Side-chain swaps in a minibinder against an Acinetobacter rudis DUF4352 protein

The target is a DUF4352 domain-containing protein from Acinetobacter rudis.

Target sequence: MITVNSYAEKLEIISSWFDEGPSNDEGIPLYVFTINLTQVDHKLIGEYCYVSNYGKRDDCNNPIRGKKISTGLYQVDFNSSFGGKNGLAEIKFLDKKMYWIVHRFPRYGAYSIPKESTLVLD

Starting binder sequence: NAAFSRSTFFKKLQKLLRERQALREEAAKAEEEDEEIKEAAEELEKRIIEFWAEFFKKRRESRERREAQ

This is the structural model for those sequences.
């Protein structure tokens, strides 16, 4: 009998998601919201970037961490580069779209992140 | 066509935004106002706004040129 002690390799799912618009007459969007994710087991890690006001305002390079609540549904926490802390959001994957909704905006500081968004896979 | 792809655009944009955030963090740590950091941040802000506008305008112009053929 041969016994091998090893850890099973974890499957990672890497994806990038975005929402853009609305555009002005020159085709320049008001905002772009980007979420990059790595999903492993029941956990989610990633980062968000929200650029608004035609590029003038950004709340970017902000880690997202979360756990699966149910199939396709995650609760995540995040901080804002403007100083707001302990934001809480829900991410739902359905029909090749990601639905983002904030349940608790960051506190004790400012932030620039949408209340809700529908993102498509990049 | 790759020059107008969303992934190429955001790759370049993310680099500029990380530089902007680094300058903002450096400025926040300064005990007093640092004019060189302030000037660098303002210049990078202009580059980002111009990059944003230029990319999407060119994307629109390319689409319109293709549709006119």

All structures and the effect of every swap come from computational prediction, not from measurement.

In trial 1, p.Arg59Lys is predicted to weaken binding greatly. Arg59, on the binder's second helix, forms a salt bridge with target Glu20, whereas the lysine variant cannot be placed reliably on the target. Lysine keeps the charge, so arginine's longer reach or branched guanidinium group probably matters.

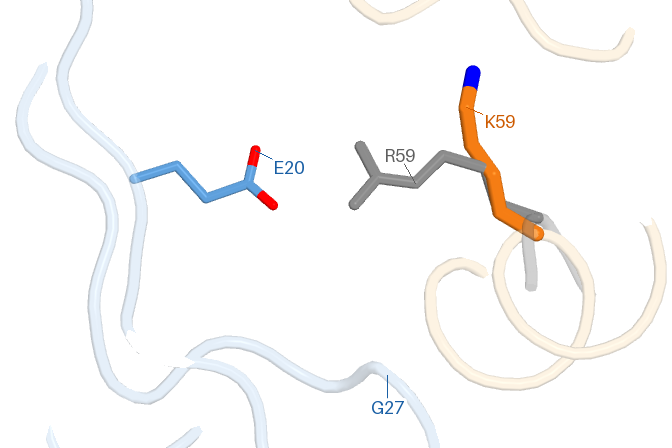
The p.Arg59Lys variant laid onto the earlier design's pose, with the old side chain gray, the new one orange, and target Glu20 and Gly27 blue. The close-ups each come from a single predicted structure, whose polar contacts are dashed; a bond that most other predictions lack is treated as absent in the text.

Trial 2, p.Trp52Gln, is expected to give a weaker binder. Trp52, on the second helix, hydrogen-bonds to the backbone of target Pro29 and lies against Pro29, Tyr31, Val32, Val51, Tyr54 and Gly55. With glutamine the binding mode becomes uncertain, plausibly because a smaller, polar side chain cannot cover this largely hydrophobic patch.

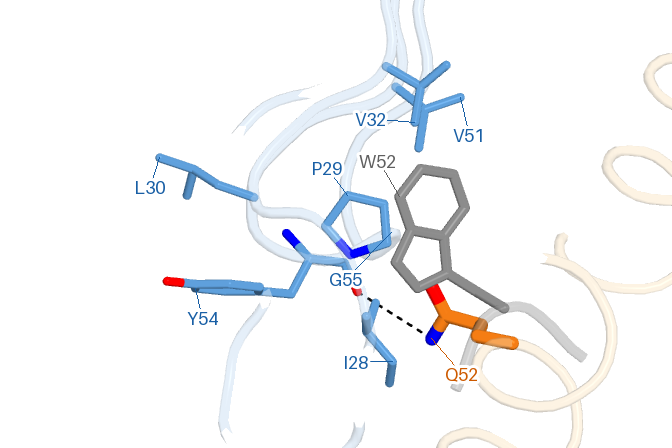
Swap p.Trp52Gln among target Ile28, Pro29, Leu30, Val32, Val51, Tyr54 and Gly55.

Trial 3, p.Ser7Lys/p.Ser62Asp, is predicted to strengthen binding and becomes the incumbent. Binder position 7, on the first helix, only grazes target Asp122 before and after, and position 62, on the second, has no lasting contact. Binder Leu17 loses its contact with target Cys60. The contacts do not explain the gain, and neither swap can be credited alone.

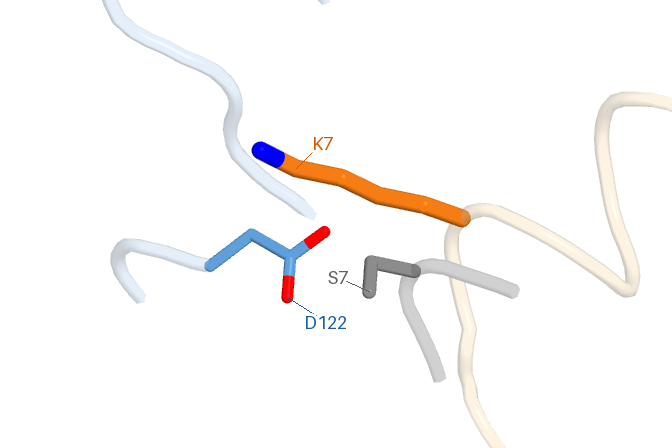
Swap p.Ser7Lys with target Asp122.

Trial 4 adds p.Ala53Ile, and the result is expected to be a stronger binder. On the second helix, alanine touches only target Ile28, while isoleucine also reaches Tyr54, suggesting that it fills spare hydrophobic space. Elsewhere, binder Phe9 and Leu13 gain packing against target Val32 and Val51 respectively, though binder Arg20 and Arg60 lose hydrogen bonds to the target backbone. The swap is carried forward.

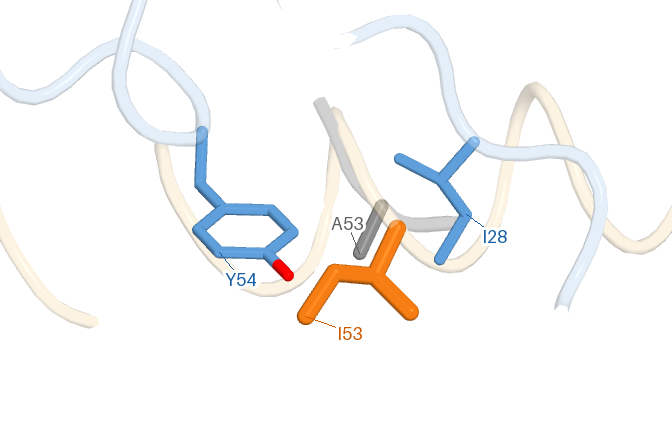
Swap p.Ala53Ile with target Ile28 and Tyr54.

In trial 5, p.Phe56Met is predicted to weaken binding sharply. Phe56, on the second helix, rests on target Ile28 and Pro29, and methionine keeps only Pro29. A flexible chain seems a poor substitute for the flat ring, even with new polar contacts from binder Arg20 and Arg24.

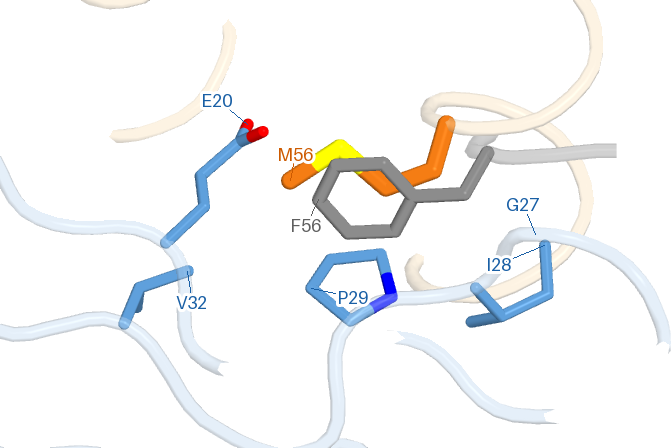
Swap p.Phe56Met with target Glu20, Gly27, Ile28, Pro29 and Val32.

With p.Arg59Leu, trial 6 is expected to yield a far weaker binder. The salt bridge to target Glu20 disappears, and the uncharged leucine finds no stable partner. Binder Arg6 pairs with Glu20 instead, which apparently does not make up for the loss.

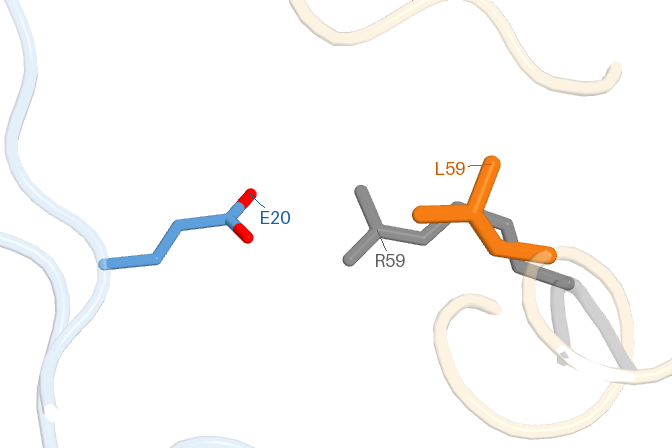
Swap p.Arg59Leu with target Glu20.

Trial 7, p.Glu45Gly/p.Arg59Asn, is predicted to weaken binding greatly. In the incumbent, these second-helix residues lie against target Lys56 and pair with target Glu20, respectively; the variant has no dependable placement. Losing Arg59 could be enough, given the earlier trials, but glycine may also destabilize the helix.

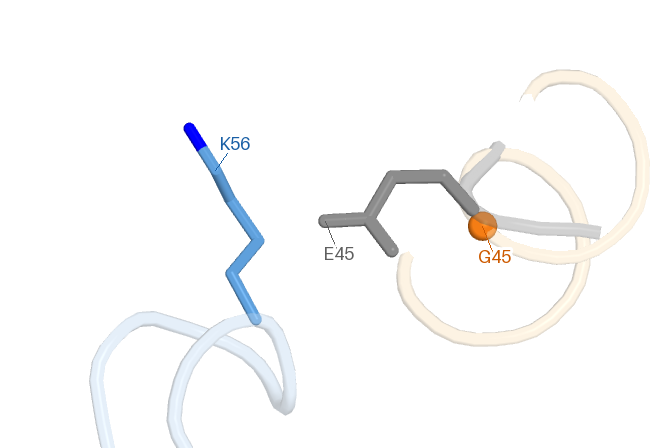
Swap p.Glu45Gly with target Lys56, the variant laid onto the earlier design's pose.

In trial 8, p.Arg6Val is expected to make a weaker binder. Both residues touch target Phe18 from the first helix, so direct contacts do not explain the decline, although binder Lys57 also loses target Ile28. Valine's low helix propensity, or its lack of a polar tip near target Glu20 and Asp122, may contribute.

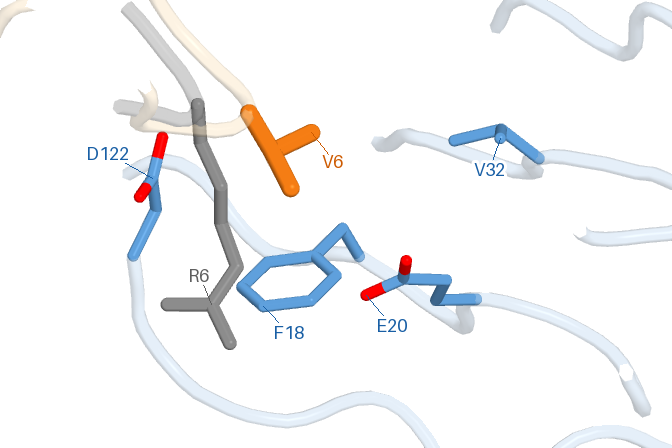
Swap p.Arg6Val with target Phe18, Glu20, Val32 and Asp122.

Trial 9 tests p.Phe56Tyr, which is predicted to weaken binding. Tyrosine retains the packing against target Ile28 and Pro29 and adds a hydrogen bond to Glu20, but binder Phe9 and Ile49 lose target Val32 and Tyr54, respectively. Accommodating the hydroxyl may shift the helices, so an extra hydrogen bond need not be a net gain.

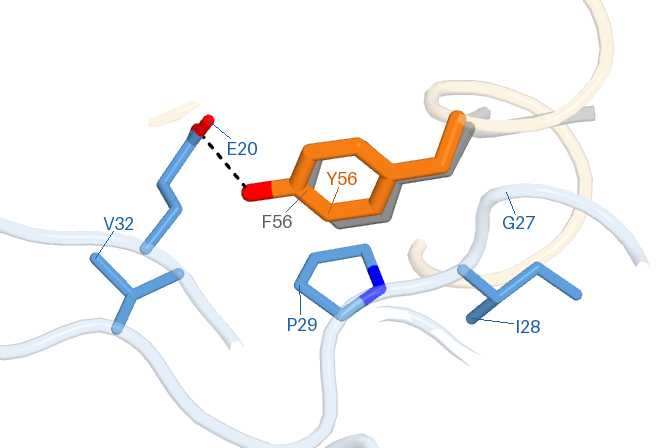
Swap p.Phe56Tyr with target Glu20, Gly27, Ile28, Pro29 and Val32.

In trial 10, p.Lys57Arg leaves predicted binding essentially unchanged, and the incumbent stays. Lys57, on the second helix, touches target Ile28 and forms a salt bridge with Glu26, while arginine holds neither. These loop contacts may be dispensable, or new polar contacts from binder Arg20 and Arg24 may offset their loss.

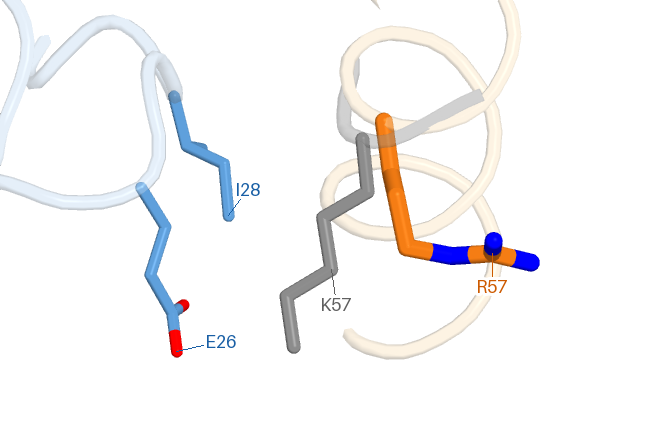
Swap p.Lys57Arg with target Glu26 and Ile28.

Trial 11, p.Arg24Met/p.Phe56Val, is expected to produce a much weaker binder. Its position on the target is uncertain. In the incumbent, first-helix Arg24 only brushes target Lys56 and Asp58, whereas binder Phe56 sits on target Ile28 and Pro29. Loss of the ring is the likelier cause, although the swaps are not separated.

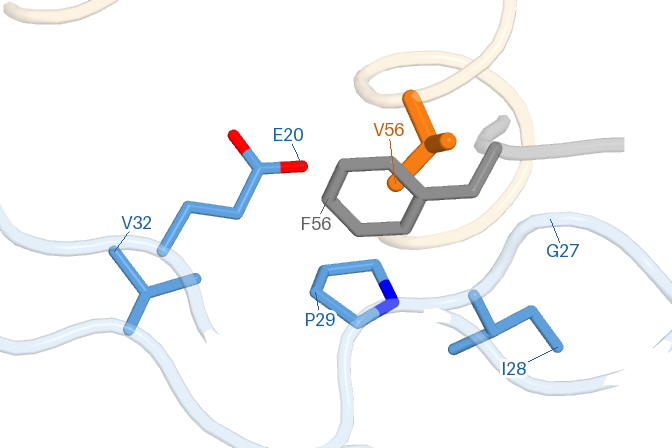
Swap p.Phe56Val with target Glu20, Gly27, Ile28, Pro29 and Val32.

For trial 12, p.Arg6Met/p.Leu13Phe, the prediction is weaker binding. On the first helix, Met6 keeps target Phe18 and adds Val32, while Phe13 keeps target Val51 and adds Gly55. However, binder Phe9 loses target Val32 and binder Phe56 loses target Ile28, so the new packing may displace existing contacts.

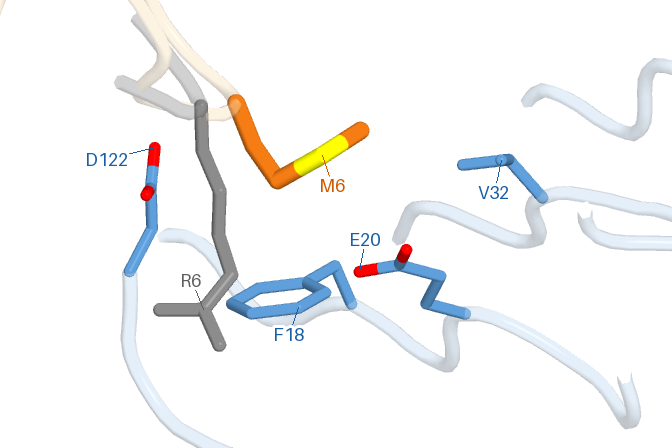
Swap p.Arg6Met with target Phe18, Glu20, Val32 and Asp122.

Trial 13, p.Arg6Gln, is expected to bind about as well as the incumbent and is not kept. Glutamine preserves the contact with target Phe18 and hydrogen-bonds to Glu20. A fairly long polar side chain therefore seems sufficient here, even without a charge.

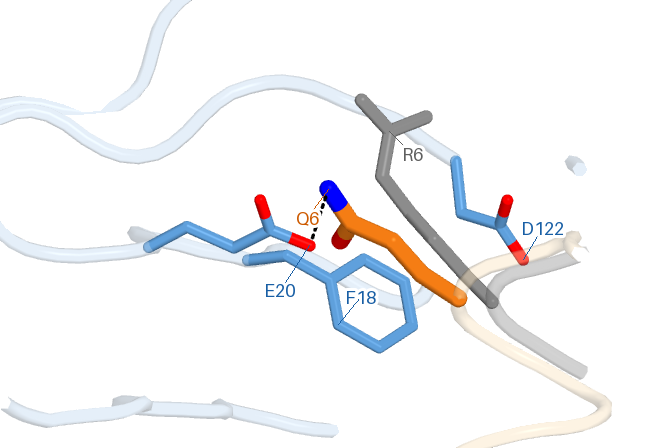
Swap p.Arg6Gln with target Phe18, Glu20 and Asp122.

In trial 14, p.Arg20Thr is predicted to weaken binding severely. From the first helix, Arg20 forms a salt bridge with target Asp58, hydrogen-bonds to the Gly55 backbone and lies along Lys56. Threonine maintains none of these, presumably because it is short and neutral.

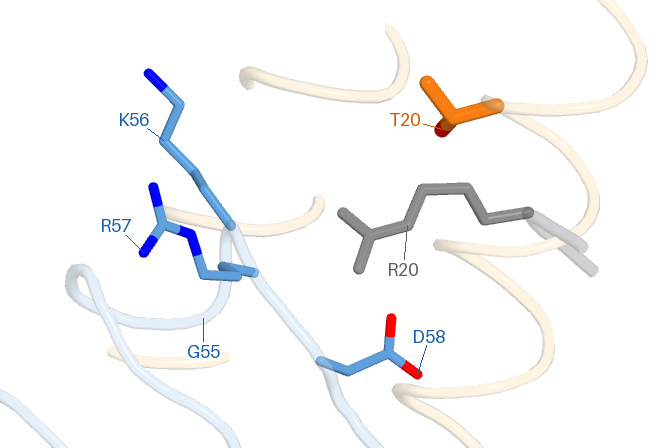
Swap p.Arg20Thr with target Gly55, Lys56, Arg57 and Asp58.

Trial 15, p.Leu13Phe/p.Glu45Arg, is expected to give a weaker binder. Phe13 touches target Val51 as leucine does, but Arg45 largely gives up glutamate's contact with target Lys56, perhaps through charge repulsion. Binder Arg20 also loses its hold on target Gly55 and Lys56. Either swap could be responsible.

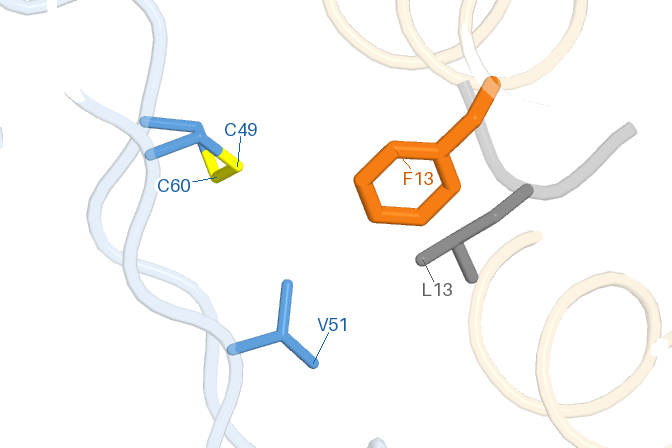
Swap p.Leu13Phe with target Cys49, Val51 and Cys60.

In trial 16, p.Phe10Met is predicted to strengthen binding, and the variant becomes the incumbent. Phe10, on the first helix, contacts target Phe18, Val32 and Thr34, while methionine keeps only Phe18. The contacts do not account for the gain, though a flexible side chain might fit these strands with less strain.

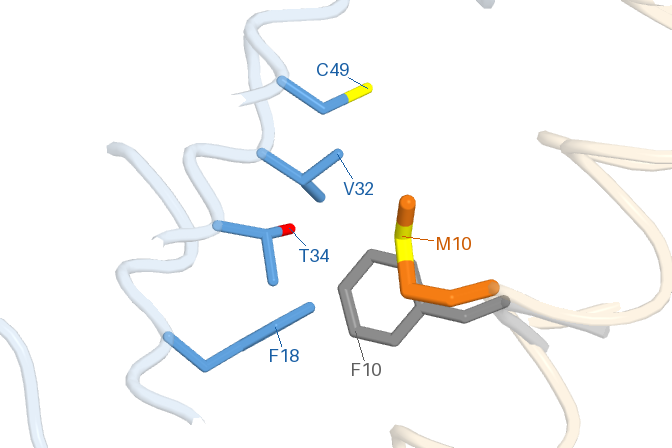
Swap p.Phe10Met with target Phe18, Val32, Thr34 and Cys49.

The best design overall carries p.Ser7Lys/p.Phe10Met/p.Ala53Ile/p.Ser62Asp. Its interface is modelled with confidence, and it is expected to be a far stronger binder than the starting design.

Final binder sequence: NAAFSRKTFMKKLQKLLRERQALREEAAKAEEEDEEIKEAAEELEKRIIEFWIEFFKKRREDRERREAQ

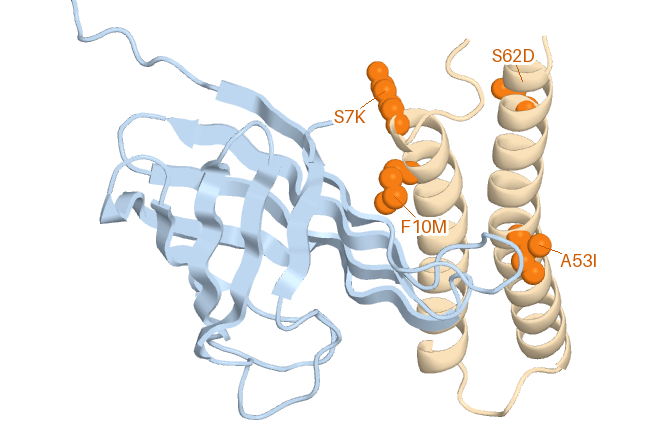
The final complex, with the target pale blue, the binder pale orange and the side chains that differ from the start as orange spheres.

Against this target, the predictions favor a hydrophobic center flanked by arginines. Binder Trp52 covers the patch around target Val32, Val51 and Tyr54, binder Phe56 rests on the target's Ile28 and Pro29 loop, and isoleucine at binder position 53 spans target Ile28 and Tyr54. On either side, binder Arg59 pairs with target Glu20 and binder Arg20 with target Asp58. Elsewhere on the binder, methionine is favored over phenylalanine at position 10, and Lys7 and Asp62 are favored as a pair. Position 6 accepts arginine or glutamine, and position 57 lysine or arginine.

The predictions disfavor replacing binder Arg59, even with lysine, shortening Arg20 to threonine, removing the rings at positions 52 and 56, adding a hydroxyl to Phe56, and placing valine at position 6. Phenylalanine at position 13 and loss of Glu45 also look unfavorable, although each appears only alongside another swap.